# Fitting a nanobody to a DUF695 domain

A protein surface that mixes aromatic rings and methionines with charged groups and exposed backbone poses a double problem: a binder must cover the greasy parts without stranding the polar ones. Our example is a DUF695 domain-containing protein from Gammaproteobacteria, and the binder is a nanobody.

Target sequence: MPKISISCSNPVKDIEATKLLHKSLGWAVGNASNMLAMGERGFFYTCQLYLNDHMEHDKNIRAIIDFFQSKEIPLTIIEIGDDEEWGSIDPSNLDDIKISEELMLNELNSSGDYSD

Starting nanobody: QLQLQESGPGLVKPSETLSLTCTVSGGSINAFIVYWGWIRQPPGKGLEWIGHIGYDGPTLYNPSLENRVTISVDTSKNQFSLKLSSVTAADTAVYYCARSEFGQPEYDHRGQGTLVTVSS

Predicted complex (target, then binder):
């Protein structure tokens, strides 16, 4: 059951991105703006897949990827295993745990159709 | 086991600055993607998020308090702190420090809490 975190690869100042974080992900507007301004270190979405709330995370991850792709804003997506904790990860090894947006979507698609 | 303990004055005069420290033991405050936060519970009311700070991430504040609140980290002491300026009786509450895996106010560890009374 992988754990996933998502940020923008570079600092972002974008009103529509701020609205996405606010309306879809529950961030207060100022905090959403601050997370986006941090770039890669501003991980604004974190979840563990294949738990009881998997379908909500599936929906949110797809919405995040779709929106930022439409704006040509690169995302950083990182993945660790079920037996790992984010607090134990050495940030100097960040590149070792990155996955592409294509791999993220393939993972979601291969787990079956949860929408209907 | 990770433990968090609040410390600081229990009584603060109106218009002064409330200052609290949280000591983290059984774990490092420098943890990647982890946020360290403050919440409070006024008498007879629900929990209110104040803000949090990540070692490697932004400082995030409740918009209703952001003009008066500062959260900071002292990595050499494995501590983080809260300063809330210009306090009034409405700031009387039990204050808790807490840990979150991420920047939303969802906490997996919390201290026992400390009562701070704002009174003349």
């Amino acid at each position: 059951m992988p754990k996933i975190s998502i940020s923008c690869s570079n600092p972002v100042k974008d009103i529509e991105a701020t609205k996405l974080l606010h309306k879809s992900l529950g961030w207060a507007v100022g905090n959403a703006s601050n997370m986006l301004a941090m770039g890669e270190r501003g991980f604004f979405y974190t979840c563990q897949l294949y738990l009881n709330d998997h379908m909500e995370h599936d929906k949110n991850i797809r919405a995040i990827i779709d929106f930022f792709q439409s704006k040509e804003i690169p995302l950083t997506i990182i993945e660790i295993g079920d037996d790992e904790e984010w607090g134990s990860i050495d940030p100097s090894n960040l590149d070792d745990i990155k996955i592409s947006e294509e791999l993220m979507l393939n993972e979601l698609n291969s787990s079956g159709d949860y929408s209907d | 086991q990770l433990q968090l303990q609040e410390s600081g004055p229990g009584l603060v005069k109106p218009s002064e600055t409330l200052s609290l420290t949280c000591t983290v033991s059984g774990g490092s405050i420098n943890a990647f993607i982890v946020y360290w936060g403050w919440i409070r519970q006024p008498p007879g009311k629900g929990l209110e998020w104040i803000g949090h700070i990540g070692y490697d991430g932004p400082t995030l504040y409740n918009p209703s308090l952001e003009n008066r609140v500062t959260i900071s980290v002292d990595t050499s002491k494995n501590q983080f702190s809260l300063k809330l300026s210009s306090v009034t009786a409405a700031d009387t509450a039990v204050y808790y420090c807490a840990r979150s895996e991420f920047g939303q106010p969802e906490y997996d560890h919390r201290g026992q809490g400390t009562l701070v009374t704002v009174s003349s």

All structures are computed, and each edit's effect is inferred from the predicted interface rather than measured. Numbering is sequential along each chain, not an antibody scheme. Each candidate is built on, and compared with, the best design so far, which we call the template.

## CDR2, beside an arginine and a helix

We begin with asparagine in place of the nanobody's Asp56, which forms a salt bridge with the target's Arg41. This candidate's predicted engagement with the target fades. It has no reliable pose to inspect, but since the two side chains are similar in size, losing the charge is a plausible cause.

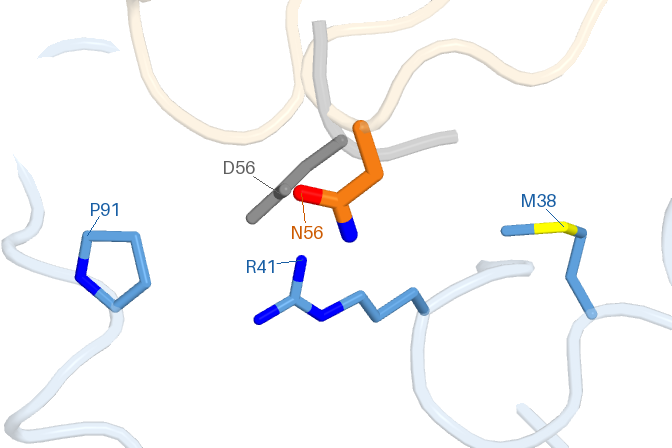
Asparagine (orange) in place of Asp56 (gray), laid onto the template's pose, with target residues Met38, Arg41 and Pro91 in blue. The close-ups each come from a single predicted structure, whose polar contacts are dashed; the text goes by what most predictions agree on, which may be fewer bonds.

The next candidate has glycine in place of Asp56, the same partner of Arg41. The edit is predicted to hurt binding. The pose is again uncertain, though glycine likewise cannot form the salt bridge.

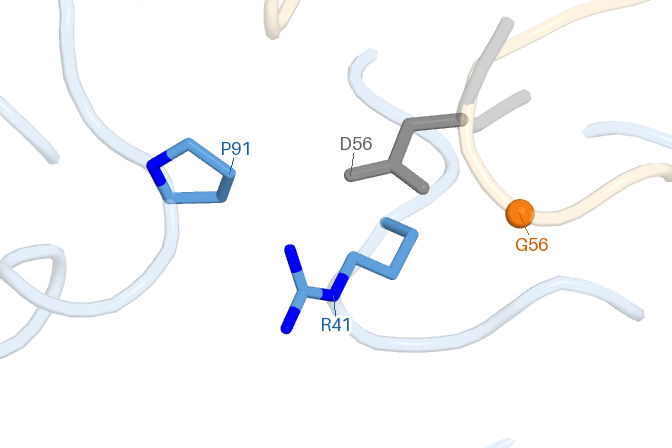
Glycine in place of Asp56, with the target's Arg41 and Pro91.

Now consider isoleucine in place of Pro58, which rests against Met35 and Met38 on a target helix. Affinity is estimated to be lower than the template's. No dependable pose emerges; the branched chain may fit poorly, or the loop may need proline's rigidity.

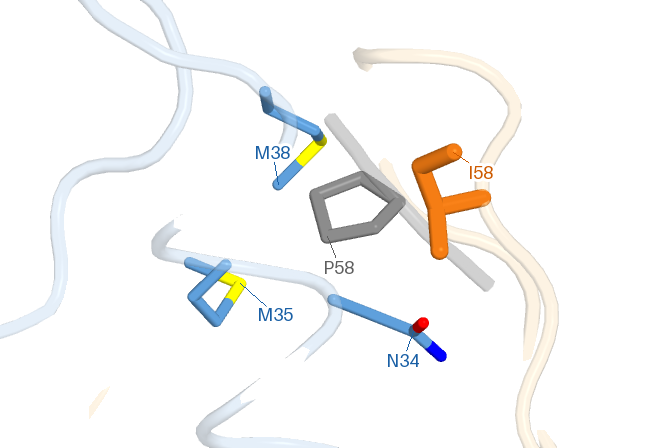
Isoleucine in place of Pro58, with the target's Asn34, Met35 and Met38.

## The hydrophobic contacts across the three loops

In CDR1, take tyrosine in place of Ile33, which touches the target's Phe43 and Trp86. Modelled engagement remains about steady, and the edit is not kept. Tyrosine retains Trp86, leaves Phe43, reaches Ile89 and Pro91, and hydrogen-bonds to the Ile89 backbone. The pose shifts: the nanobody's Phe32 gains a backbone hydrogen bond with target Gly87, while its Ala31, Pro58 and Leu60 give up contacts. Gains and losses seem to cancel.

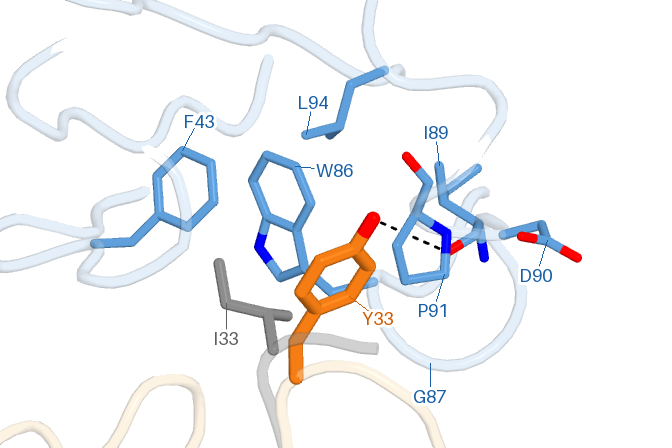
Tyrosine in place of Ile33, with target residues including Phe43, Trp86, Ile89 and Pro91.

One candidate combines tryptophan in place of Phe32 with lysine in place of Leu60. Phe32 lies among the target's Phe43, Ile78, Ile89, Pro91 and Leu94, while Leu60 in CDR2 meets Trp27, Asn31 and Met35. The pair is expected to hurt binding. Its pose is unresolved, and we cannot separate the cost of a larger ring from that of a charge on a largely nonpolar patch.

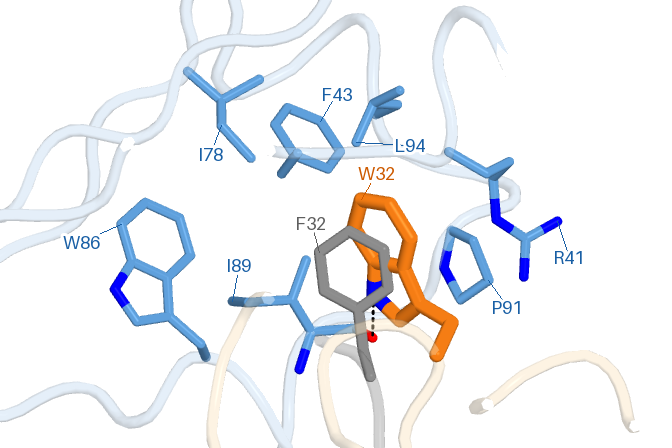
Tryptophan in place of Phe32, with target residues including Phe43, Ile78, Ile89 and Leu94.

In CDR3, consider tryptophan in place of Gly103, which only grazes the target's Trp27. Estimated affinity falls below the template's. The complex is not confidently placed, but there may be too little room for an indole ring.

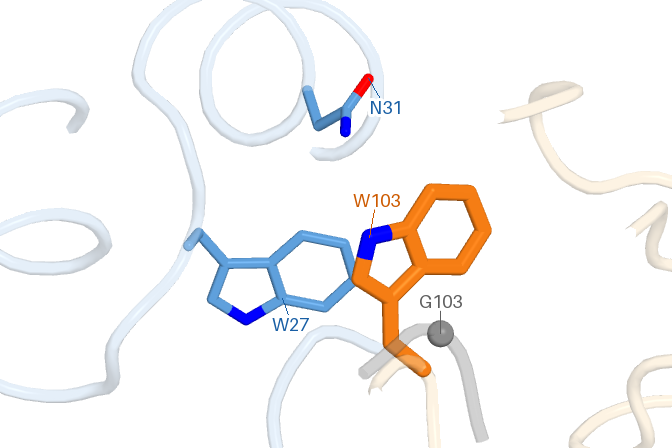
Tryptophan in place of Gly103, with the target's Trp27 and Asn31.

Back in CDR2, we have phenylalanine in place of Pro58, the neighbour of target Met35 and Met38. Engagement is predicted to weaken, and the pose is uncertain. Aromatic rings often pair well with methionine, so size or loop shape may matter more here.

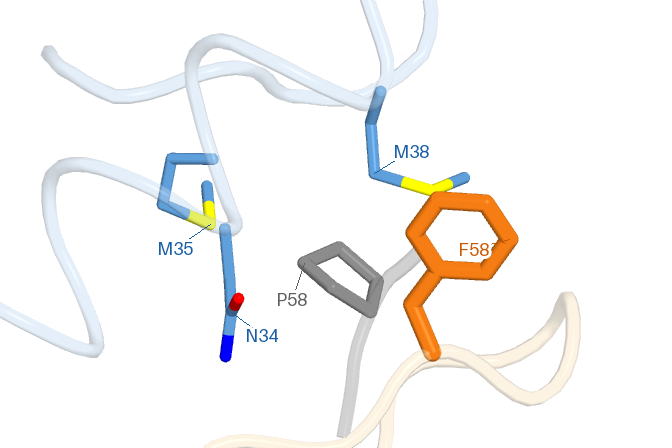
Phenylalanine in place of Pro58, laid onto the template's pose, with the target's Asn34, Met35 and Met38.

Next comes isoleucine in place of Gln104, a CDR3 residue lying against the target's Trp27. The edit hurts predicted binding and leaves no trustworthy contacts to explain why. Perhaps a flexible, polar-tipped chain suits this spot better than a branched one.

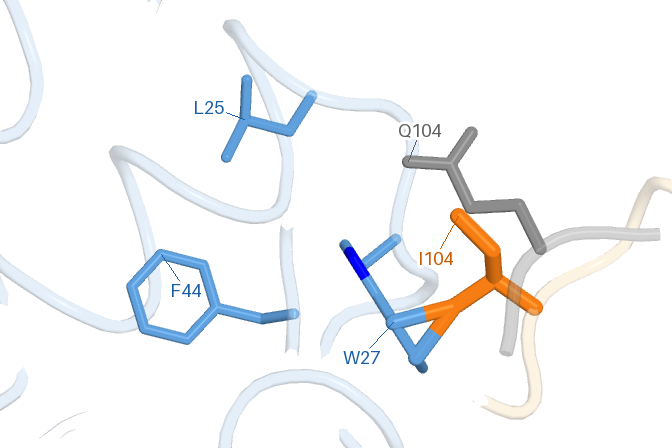
Isoleucine in place of Gln104, with the target's Leu25, Trp27 and Phe44.

Another candidate carries glutamine in place of Leu60, which covers the target's Trp27, Asn31 and Met35. Its affinity is estimated to be lower than that of the template, still the starting design. No clear pose results, but this lone edit suggests that the patch prefers a nonpolar partner.

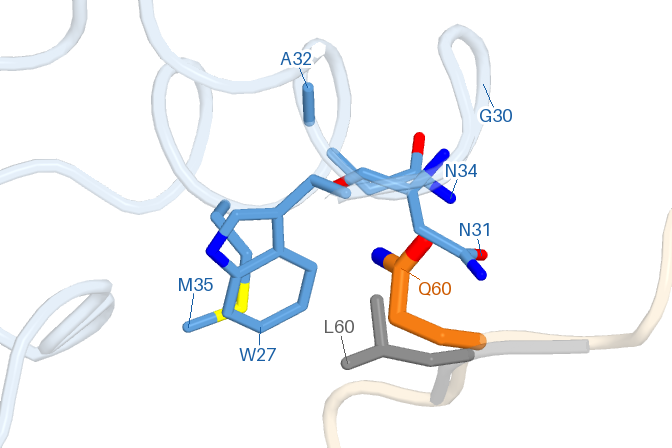
Glutamine in place of Leu60, laid onto the template's pose, with target residues including Trp27, Asn31 and Met35.

Now take alanine in place of Gly103, again the residue that just brushes target Trp27. Predicted engagement intensifies, and this candidate becomes the template. Alanine sits against both Trp27 and Met35. Its methyl group probably fills a small gap that cannot hold tryptophan.

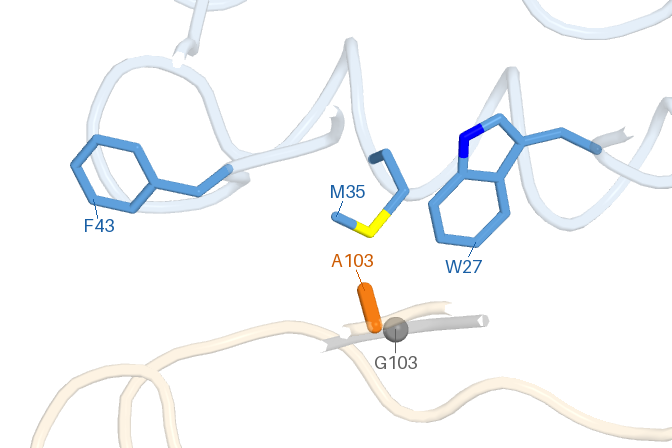
Alanine in place of Gly103, with the target's Trp27, Met35 and Phe43.

On this template comes leucine in place of Pro58, which now touches the target's Asn34 as well as Met35 and Met38. The edit is predicted to hurt binding severely, and no reliable pose remains. Three larger hydrophobic residues have fared worse here, suggesting that proline's compact ring or backbone restraint is what counts.

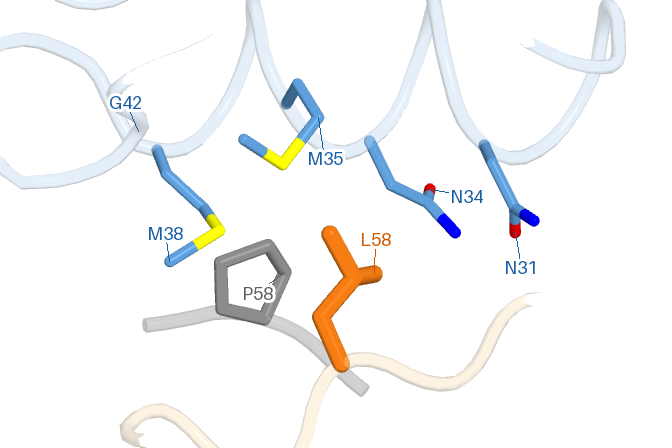
Leucine in place of Pro58, with target residues including Asn34, Met35 and Met38.

Returning to CDR1, consider leucine in place of Ile33, against the target's Phe43 and Trp86. Affinity is estimated to be higher than the template's, so the edit is carried forward. Leucine keeps both partners, and the neighbouring Phe32 gains a backbone-to-backbone hydrogen bond with target Gly87. Moving the branch point outward may let the loop settle without the losses seen with tyrosine.

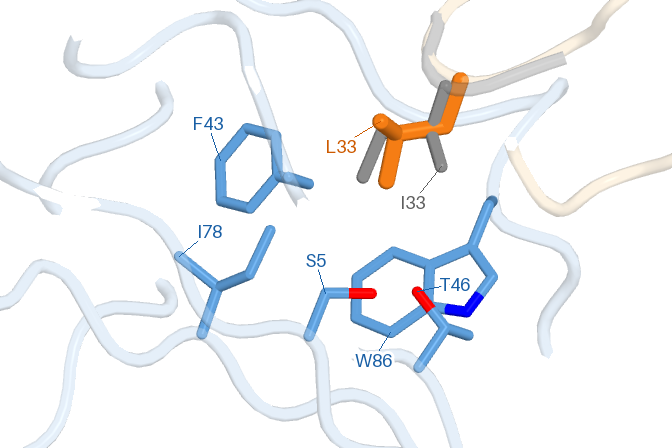
Leucine in place of Ile33, with target residues including Phe43 and Trp86.

## Around the target's Arg41, Thr46 and Gly87

The next candidate pairs proline in place of Ser28, a CDR1 residue with no consistent target contact, with asparagine in place of Asp56, the salt-bridge partner of target Arg41. Modelled engagement fades, and neither edit is kept. Pro28 also finds no steady partner, while Asn56 makes a backbone hydrogen bond to Arg41. The lost charge fits the earlier results, although proline may contribute.

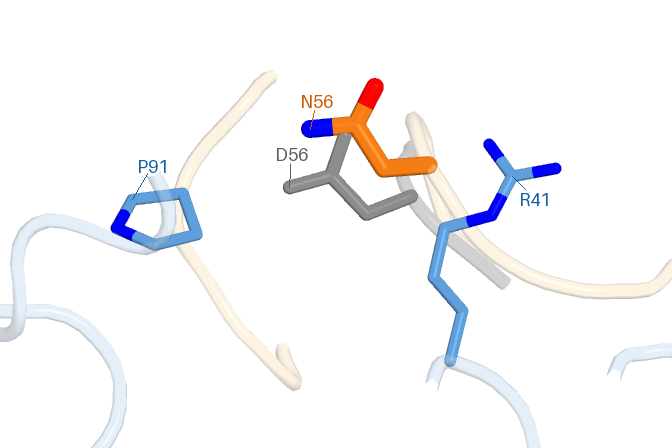
Asparagine in place of Asp56, with the target's Arg41 and Pro91.

In CDR3, take methionine in place of Phe102, which in this template leans on the target's Thr46. The edit is predicted to help binding and joins the template. Methionine keeps that contact, and the nanobody's Glu101 now touches target Glu85. Two acids meeting hardly explains a gain; shedding the bulky ring may simply let the loop sit better.

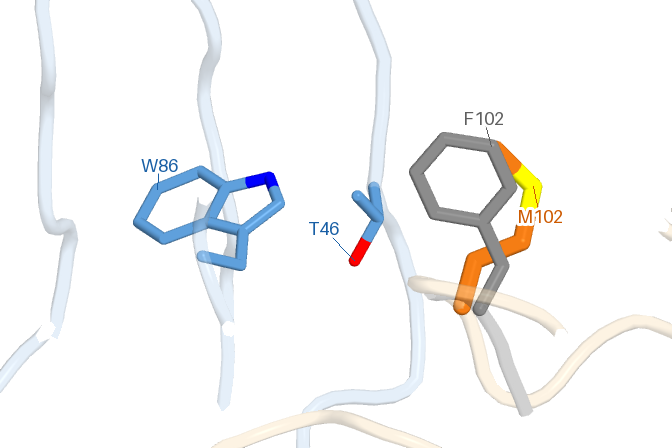
Methionine in place of Phe102, with the target's Thr46 and Trp86.

Now consider lysine in place of Ala31, which touches target Gly87, together with methionine in place of Leu33, which touches Phe43 and Trp86. Estimated affinity is close to that of the template, which stays unchanged. Both new residues keep the old partners, so both positions may be tolerant, unless opposing effects cancel.

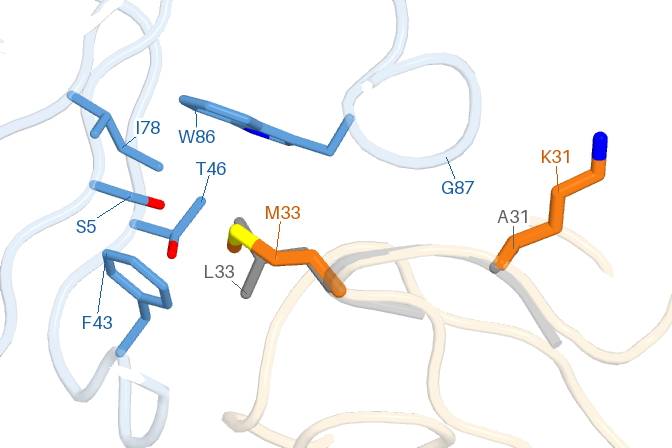
Lysine in place of Ala31 and methionine in place of Leu33, with target residues including Phe43, Trp86 and Gly87.

Another candidate has isoleucine in place of Val34, a CDR1 residue scarcely reaching target Gly87, and asparagine in place of Met102, which rests on Thr46. Engagement is predicted to strengthen, and both edits are kept. Ile34 now packs against Gly87, while Asn102 still touches Thr46 and hydrogen-bonds to its backbone. The nanobody's Glu101 loses its packing against Glu85 and a hydrogen bond to the Gly87 backbone. Closer packing, the new hydrogen bond or both could explain the gain.

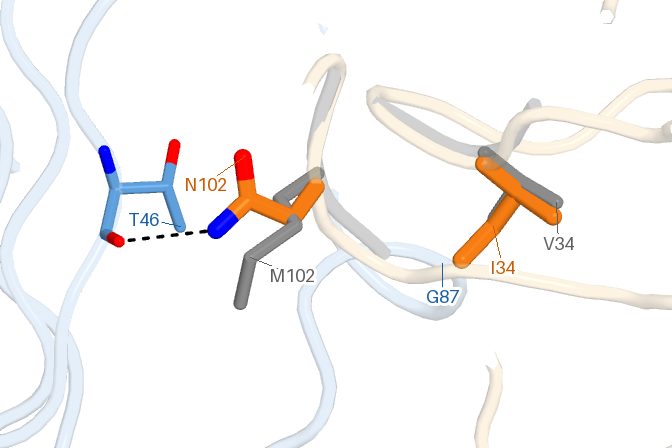
Isoleucine in place of Val34 and asparagine in place of Met102, with the target's Thr46 and Gly87.

## The interface as a whole

The best design carries Leu33, Ile34, Asn102 and Ala103. Its predicted binding is far better than the starting nanobody's, and its interface is modelled with confidence.

Final nanobody: QLQLQESGPGLVKPSETLSLTCTVSGGSINAFLIYWGWIRQPPGKGLEWIGHIGYDGPTLYNPSLENRVTISVDTSKNQFSLKLSSVTAADTAVYYCARSENAQPEYDHRGQGTLVTVSS

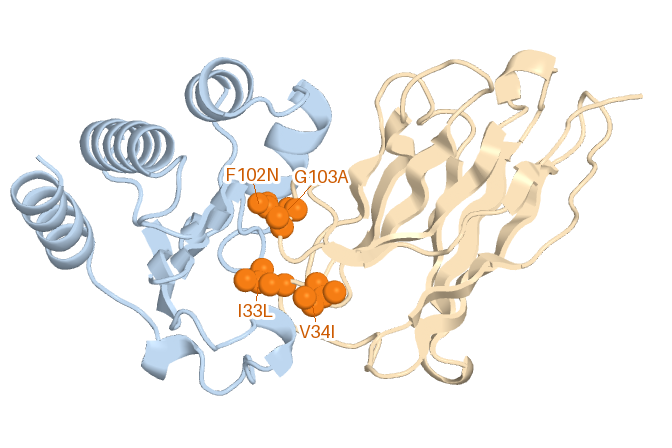
The whole final complex, with the target pale blue, the nanobody pale orange and side chains that differ from the start as orange spheres.

The predictions favor hydrophobic side chains of closely matched size. In CDR1, that means Phe32 in the cluster around the target's Phe43, leucine at 33 against Phe43 and Trp86, and a backbone hydrogen bond to Gly87. Around the target's Trp27 and Met35, they favor proline at 58, leucine at 60, alanine at 103 and glutamine at 104, which also hydrogen-bonds to the target's Leu25 backbone. Position 102 needs no aromatic ring: asparagine reaching the Thr46 backbone is favored, at least alongside isoleucine at 34.

Among charged residues, the nanobody's Arg99 forms a salt bridge with target Glu85, although Glu101 remains close to that same acid. Aspartate is preferred at 56, even though its salt bridge to Arg41 is not among the final model's contacts.

The predictions argue against neutralizing position 56, replacing Pro58 with larger hydrophobic residues, making position 60 polar, crowding position 103 with a large ring, or putting isoleucine at 104.